Fitting a Minibinder to a Bacterial Transmembrane Protein

How does a small protein hold on to a surface where charged side chains, greasy patches and exposed backbone lie side by side? Each calls for different chemistry, and every polar group buried has to give up its water. That was the problem posed by this site on a bacterial transmembrane protein, of which the sequence here may be just one domain.

The target: MARVKFIEYEEAKGKVKEAFDYHIKKSGSVTNMKKALLNDYVTYDTMMGWYTSYDRLVEVVGERAAMILAHSVSTTNGCILCSLFFIRDLKAIGDDPKNLKLTEKEELLSELGKQMVKDPNGITDEFMAKLKKYFNDQEIVVIVGFVSWMIAYNIFNSTLEIDLDESLIPIKGEFEKETWRAKNN

The starting binder, 69 residues long: MSDIYDRLSPRDRERLENFLDFMAKHGGEEGALAFLREQADSEHADDFFLLAIFDLEEVIAYVRAWFSR

A model of the two together, with the target as the first chain:
């Protein structure tokens, strides 16, 4: 059970009601994380920067690579909730997270996400040179900026022990730290 | 009864399923129809993914059929 209450639709008023309606219109629903955030509208509004960053990431690397990066960060942080959302998203576009064949670009993005979670100060010039083969400075800023947002979401959800959304419960058992290494390592 | 579900992308099918499941818990069929009509009357009807793609009456028919199951 989450460490804060969830604001429910029937009690939402003013800006909180507008936020609910916005997400219903865009996604069909309001996630448990957002119900927790809407205890404080200013914090909710600030945290929506994640979506602006994610949309820009998709423009830069494509939808599949964005999902792979977000999943890599989330699994490395041990955030089950965030990881399951991206497992579900990958399944919705016809991919199998357990047996994904990553492109070289996707391998580099996945590895960057892991290193940023574990030790951003340990990222080498040699690794960055590999990234710069595929991405210019603007694109690298977008990628790194999004990973920072993904980590913030992971930490928020883990700290408050946000319950799995009902739609994720059927796939709860698919969470795995090494989802991307089905054949190697 | 042309099934709007079959004409949606996989992403938008998920959104539709989310919407129906959400409304089943938050006002049921009547709540879903009221929400649809409210959004259709707004200046921002196209912000709602279903109304950006389909006519209101087509969506209403689908929602009614779904809740009748």
């Amino acid at each position: 059970m989450a460490r804060v209450k969830f604001i429910e639709y029937e009690e939402a008023k003013g800006k909180v009601k507008e936020a609910f309606d916005y997400h219903i219109k865009k996604s069909g629903s309001v996630t448990n994380m957002k119900k927790a955030l809407l205890n404080d509208y200013v914090t909710y509004d600030t945290m929506m920067g994640w979506y602006t960053s994610y949309d820009r990431l998709v423009e830069v690397v494509g939808e599949r690579a964005a999902m792979i990066l977000a999943h890599s960060v989330s699994t490395t942080n041990g955030c089950i909730l965030c990881s399951l959302f991206f497992i579900r998203d990958l399944k919705a576009i016809g991919d199998d997270p357990k047996n994904l064949k990553l492109t070289e670009k996707e391998e580099l993005l996945s590895e960057l996400g892991k290193q940023m979670v574990k030790d951003p100060n340990g990222i080498t010039d040699e690794f960055m040179a590999k990234l710069k083969k595929y991405f210019n400075d603007q694109e690298i800023v977008v990628i790194v900026g999004f990973v920072s947002w993904m980590i913030a979401y992971n930490i928020f959800n883990s700290t408050l022990e946000i319950d799995l959304d009902e739609s994720l419960i059927p796939i709860k058992g698919e969470f795995e730290k090494e989802t991307w290494r089905a054949k190697n390592n | 009864m042309s099934d709007i579900y079959d004409r949606l992308s996989p992403r938008d099918r998920e959104r539709l399923e989310n919407f129906l499941d959400f409304m089943a818990k938050h006002g049921g069929e009547e709540g879903a129809l009221a929400f649809l009509r409210e959004q259709a009357d707004s200046e921002h009807a196209d912000d709602f993914f279903l109304l950006a793609i389909f006519d209101l009456e087509e969506v209403i028919a689908y929602v009614r059929a779904w809740f009748s199951r």

None of these binders was made or tested, and all structures and binding effects were computed. Each candidate was built from the baseline, the best design up to that point, and compared with it.

At the outset, the binder's first helix ran past target residues I24 through S29, where a helix turns into a loop, and reached Y9 and E10. Its second helix and the following loop met the target's K25. The binder had a K25 too, so we need to keep the two apart.

The first candidate was E14S+F48N. The binder's E14, in the first helix, had no lasting contact, while F48, in the loop, rested against target K25. Relative to the baseline, the pair made the predicted interaction stronger. S14 stayed free and N48 still leaned on the lysine. Binder Q39 lost its hydrogen bond to that lysine, but D47 formed a salt bridge with it, and binder R11 formed one with target E63. Those charge pairs may explain the gain, though neither mutation could be credited alone. Both were kept.

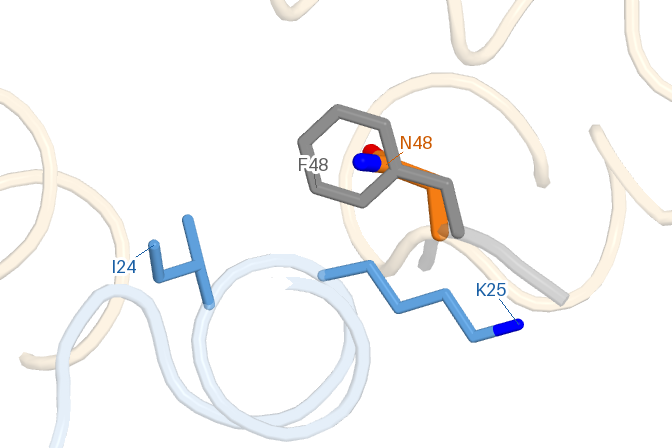
F48N beside target I24 and K25, with the old side chain gray, the new one orange and target residues blue. These views use one predicted model apiece and draw its polar contacts as dashes; some don't hold up in repeat predictions, and the text doesn't count them.

Next came K25S+H26R+D55S. In the first helix, the binder's K25 had paired with target E166, and H26 had lain against Y9 and E10, hydrogen-bonding to the latter. D55, in a loop, had no steady partner. This variant was predicted to bind far less avidly than the baseline. The model could not place it reliably. Serine cannot make a salt bridge, and arginine lacks histidine's compact ring, so either loss might have mattered.

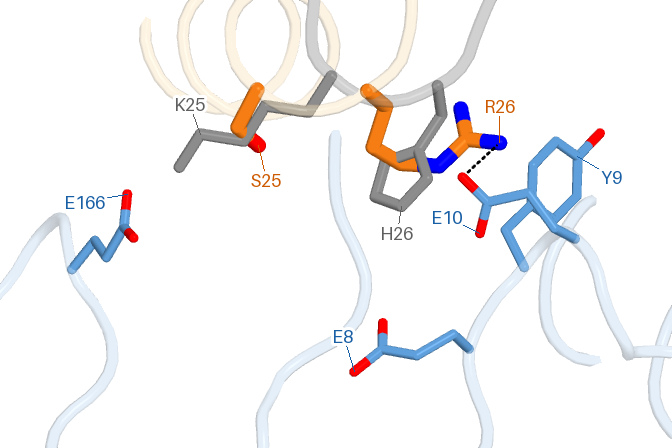
H26R and K25S near target E8, Y9, E10 and E166.

S14I changed a binder serine that had no regular contact. In predicted binding, the advantage went to the variant. I14 settled against target R88. An arginine has a hydrocarbon stretch beneath its charged tip, and isoleucine probably offered it a nonpolar surface that serine could not. This became the baseline.

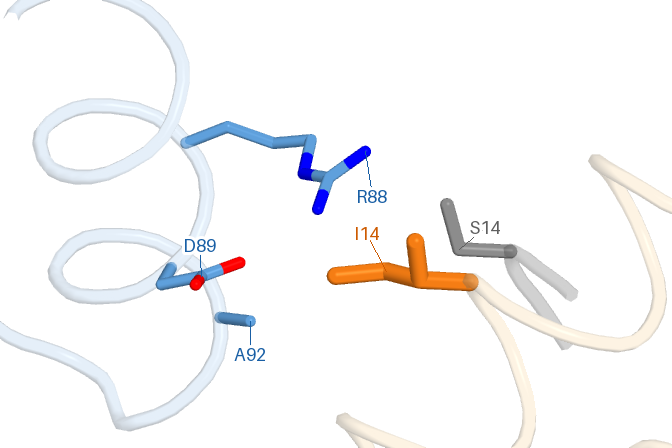
S14I with target R88, D89 and A92.

I60E put a charge in the binder's third helix, where the isoleucine had not engaged the target. According to the prediction, it bound about the same as the baseline. The glutamate found no partner either, presumably being too far away, and was not kept.

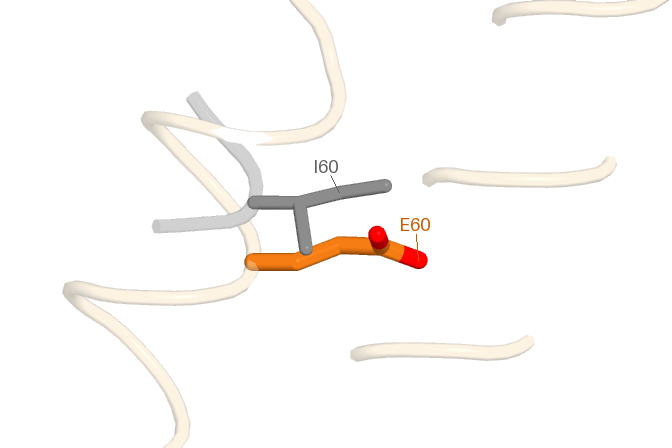
I60E, with no target residue near enough to be drawn.

Then came R11K+R15A+F49L. The binder's R11 had paired with target E63, R15 had rested on S27, and F49, in the loop, had covered G28 while its backbone hydrogen-bonded to that of target K25. Next to the baseline, this variant was expected to bind much worse. No trustworthy arrangement of the complex emerged. Lysine keeps the charge but has less reach, alanine is much shorter, and leucine lacks a flat face to lay over glycine, but the blame could not be apportioned.

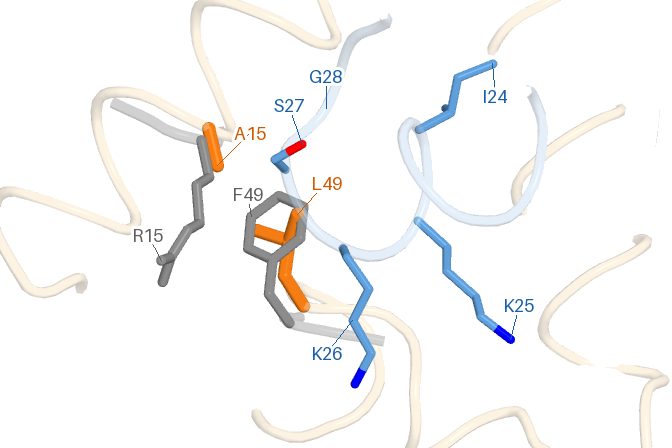
F49L and R15A along target I24 through G28.

N18Q+F19L+F35G touched two binder helices. N18 had hydrogen-bonded to the backbone of target S27 and lain against G28. F19 had covered I24 and G28, with a backbone hydrogen bond to the glycine, and F35 had spanned target D21, I24 and K25. Together, the mutations made the modelled interaction far weaker than the baseline's. Q18 shifted its hydrogen bond to S29, L19 held G28 but let go of I24, and G35 made no steady contact. Binder F22, H26 and F49 each lost some packing, though F49 picked up target K26. Stripping two rings from around I24 was a plausible cause, alongside the displaced hydrogen bond.

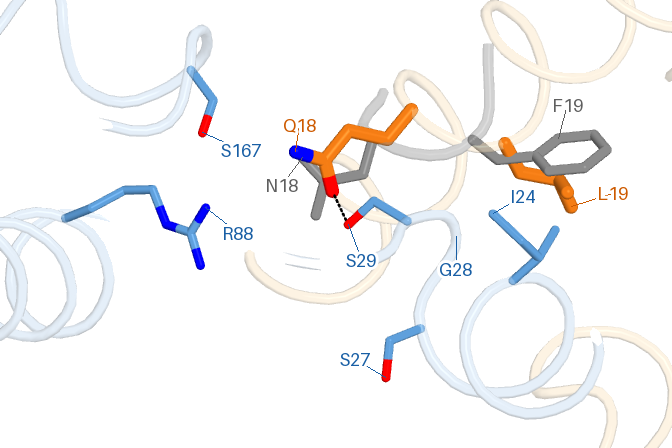
N18Q and F19L with target I24, S27, G28 and S29.

H44R replaced a binder loop histidine that only grazed target K25. The variant was expected to bind about as well as the baseline. The arginine put a positive charge near the lysine, apparently at little cost, perhaps because a flexible side chain at the rim can stay in water. The histidine stayed.

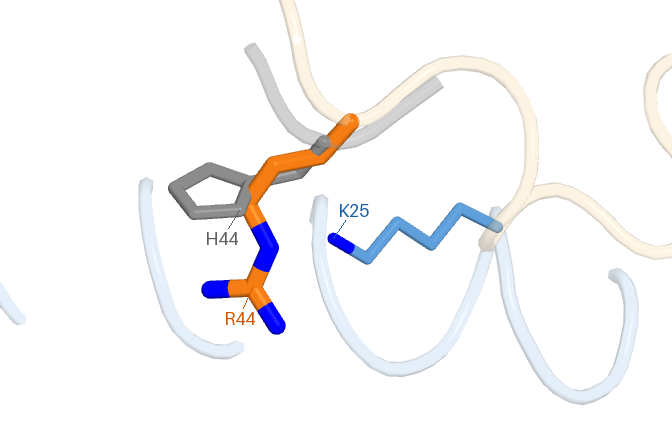
H44R next to target K25.

R11E+F35Y altered the binder arginine paired with target E63 and the ring lying across target D21, I24 and K25. Here the predicted advantage went heavily to the baseline. The variant had no dependable binding position. A glutamate facing E63 would be repelled, and tyrosine's hydroxyl might have crowded a snug fit, but the two effects were not separated.

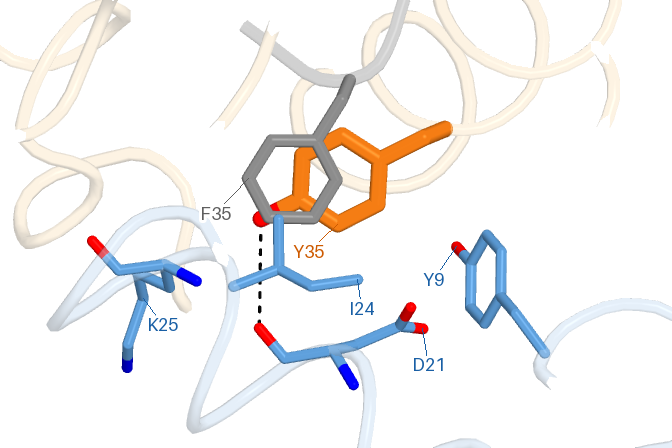
F35Y with target Y9, D21, I24 and K25.

N18M changed only the binder asparagine that bonded to the backbone of target S27 and touched G28. According to the prediction, it bound worse than the baseline. Methionine lay against S29 instead, and the hydrogen bond was gone. Glutamine had lost that same bond, which suggested that both asparagine's amide and its short length suited this loop.

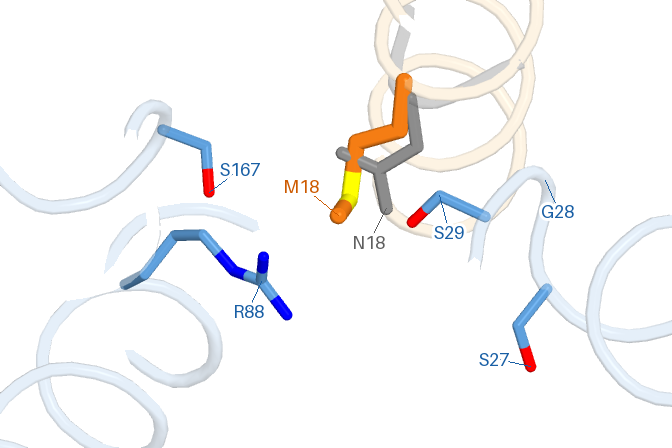
N18M with target S27, G28 and S29.

In P10S+R11Y, the binder gave up a proline resting on target A92 and the arginine paired with E63. Next to the baseline, this variant was expected to bind about equally well. S10 hardly reached A92, while Y11 lay against target D89 and hydrogen-bonded to it. The salt bridge was therefore dispensable here, perhaps because tyrosine found another partner. Neither mutation was kept.

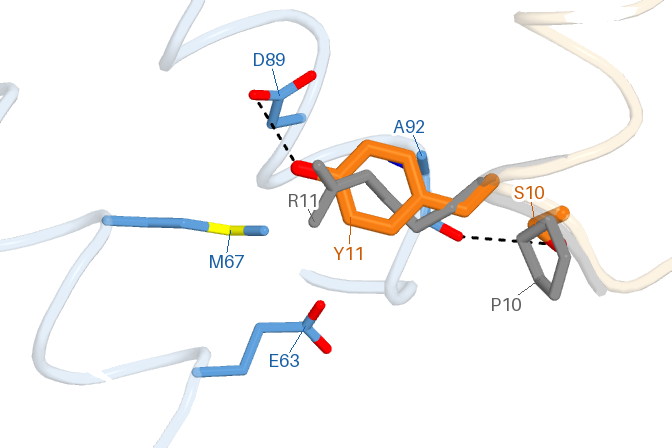
R11Y and P10S near target E63, M67, D89 and A92.

F22Y+M23F+N48F followed. In the binder's first helix, F22 had nestled among target Y9, I24 and S29, and M23 had touched I24. N48 had leaned on target K25. Relative to the baseline, the predicted interaction became much weaker. The model gave no credible complex to inspect. A hydroxyl added to the enclosed F22 was one suspect, but the ring at 23 and the reversal at 48 could also have contributed.

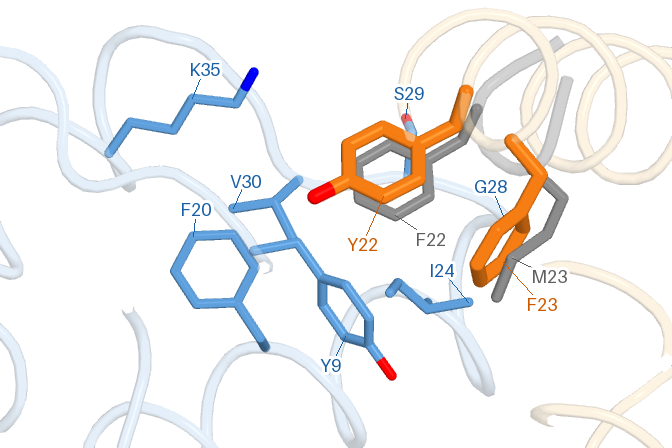
F22Y and M23F with target Y9, I24, G28 and S29.

M23W, on its own, replaced the binder methionine that touched target I24. This variant was predicted to bind more avidly than the baseline. The tryptophan packed against target Y9, and binder H44 now touched and hydrogen-bonded to target K25. The broad indole probably suited the tyrosine's ring, so an aromatic at 23 was not in itself a problem. W23 joined the baseline.

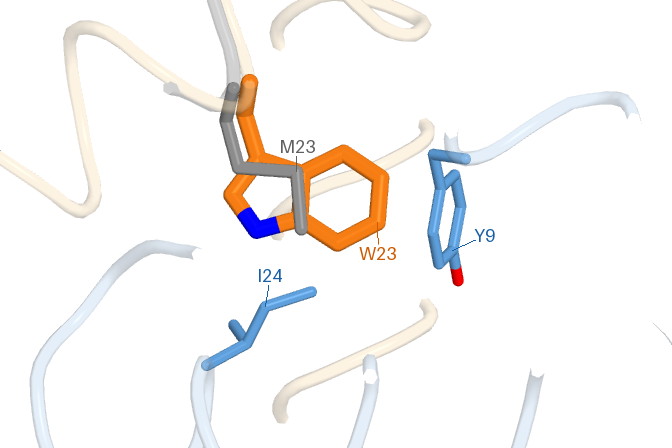
M23W with target Y9 and I24.

R15A+D41A shortened the binder arginine lying on target S27 and a second-helix aspartate with no lasting contact. In predicted binding, it was roughly a tie with the baseline. A15 still touched S27 and A41 remained free, while binder H44 lost target K25 and F49 lost G28. The arginine's long, charged end seemed unnecessary, but the baseline stood.

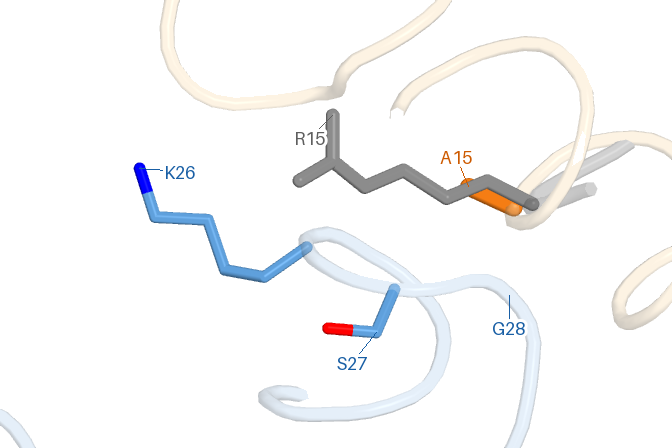
R15A with target K26, S27 and G28.

R15A+S42E combined the same mutation over target S27 with one at a binder loop serine that had no steady partner. According to the prediction, it bound much as the baseline did. Again A15 reached S27 and H44 lost its hold, while E42 met nothing consistently. Neither change was adopted. These two ties made R15A an unlikely sole cause of the earlier collapse with R11K+F49L.

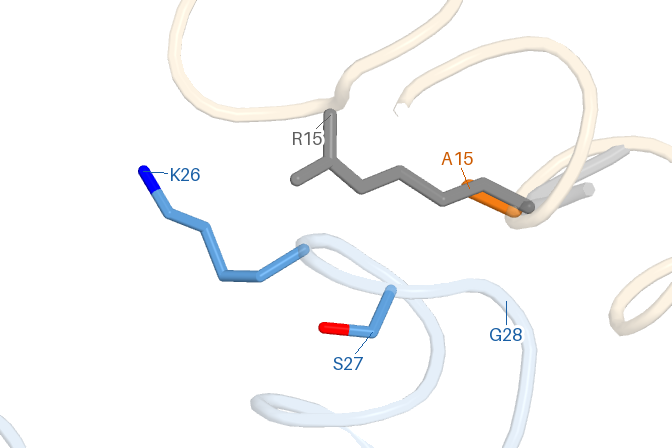
R15A, from the candidate with S42E, beside target K26, S27 and G28.

A45P+D46E+D55P changed three binder loop residues, none in steady contact with the target. Next to the baseline, this variant was predicted to bind better. The new residues made no lasting contacts either, and target K25 lost both its contact with H44 and its salt bridge to D47. The contacts thus did not explain the gain. Prolines may have stiffened the loops in a useful shape, but no mutation was isolated. All three were kept.

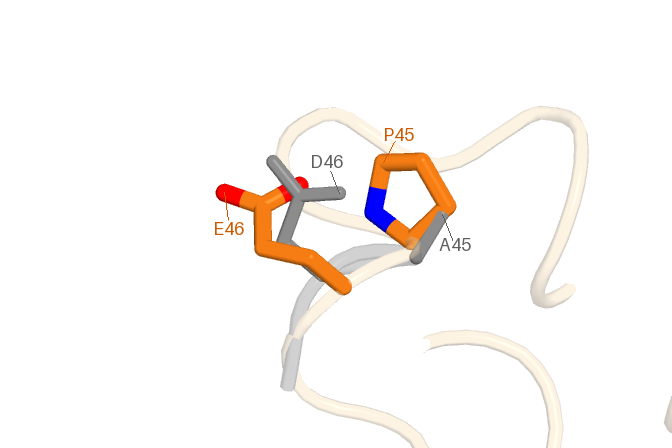
A45P and D46E, with no target residue close enough to appear.

That candidate was the best overall. It carried E14I+M23W+A45P+D46E+F48N+D55P, had a confidently modelled interface, and was predicted to bind far better than the start.

The final binder: MSDIYDRLSPRDRIRLENFLDFWAKHGGEEGALAFLREQADSEHPEDNFLLAIFPLEEVIAYVRAWFSR

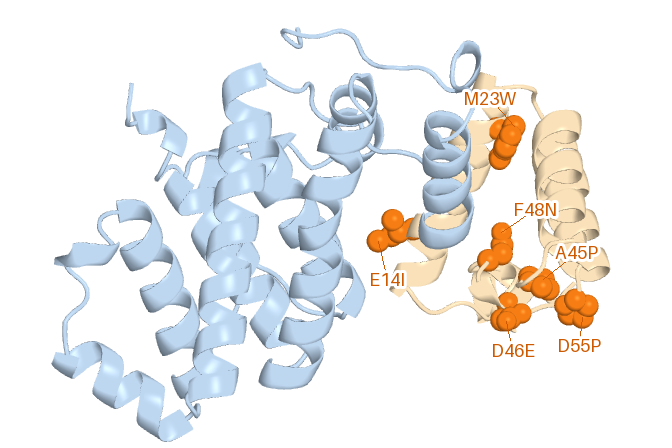
The final complex, with the target pale blue, the binder pale orange and side chains that differ from the start as orange spheres.

So what did this target want? The predictions favored an aromatic cluster, with binder F19, F22 and F35 around target I24, W23 against Y9, and F49 over G28. They favored a short amide at binder position 18 for the S27 backbone, and a nonpolar side chain at 14 against R88. Around that core, the best design kept binder H26 on target E10, binder K25 paired with E166, and R11 paired with E63, although tyrosine at 11 was tolerated alongside P10S. Position 15 accepted alanine, and the loops did well with P45, E46, N48 and P55.

The clearest single thing to avoid was trading N18 for methionine. Shrinking the phenylalanines, adding hydroxyls to them, putting an acid at 11, or replacing binder K25 and H26 also went with large predicted losses, but always in combinations, so those warnings applied to the groups rather than to any one mutation.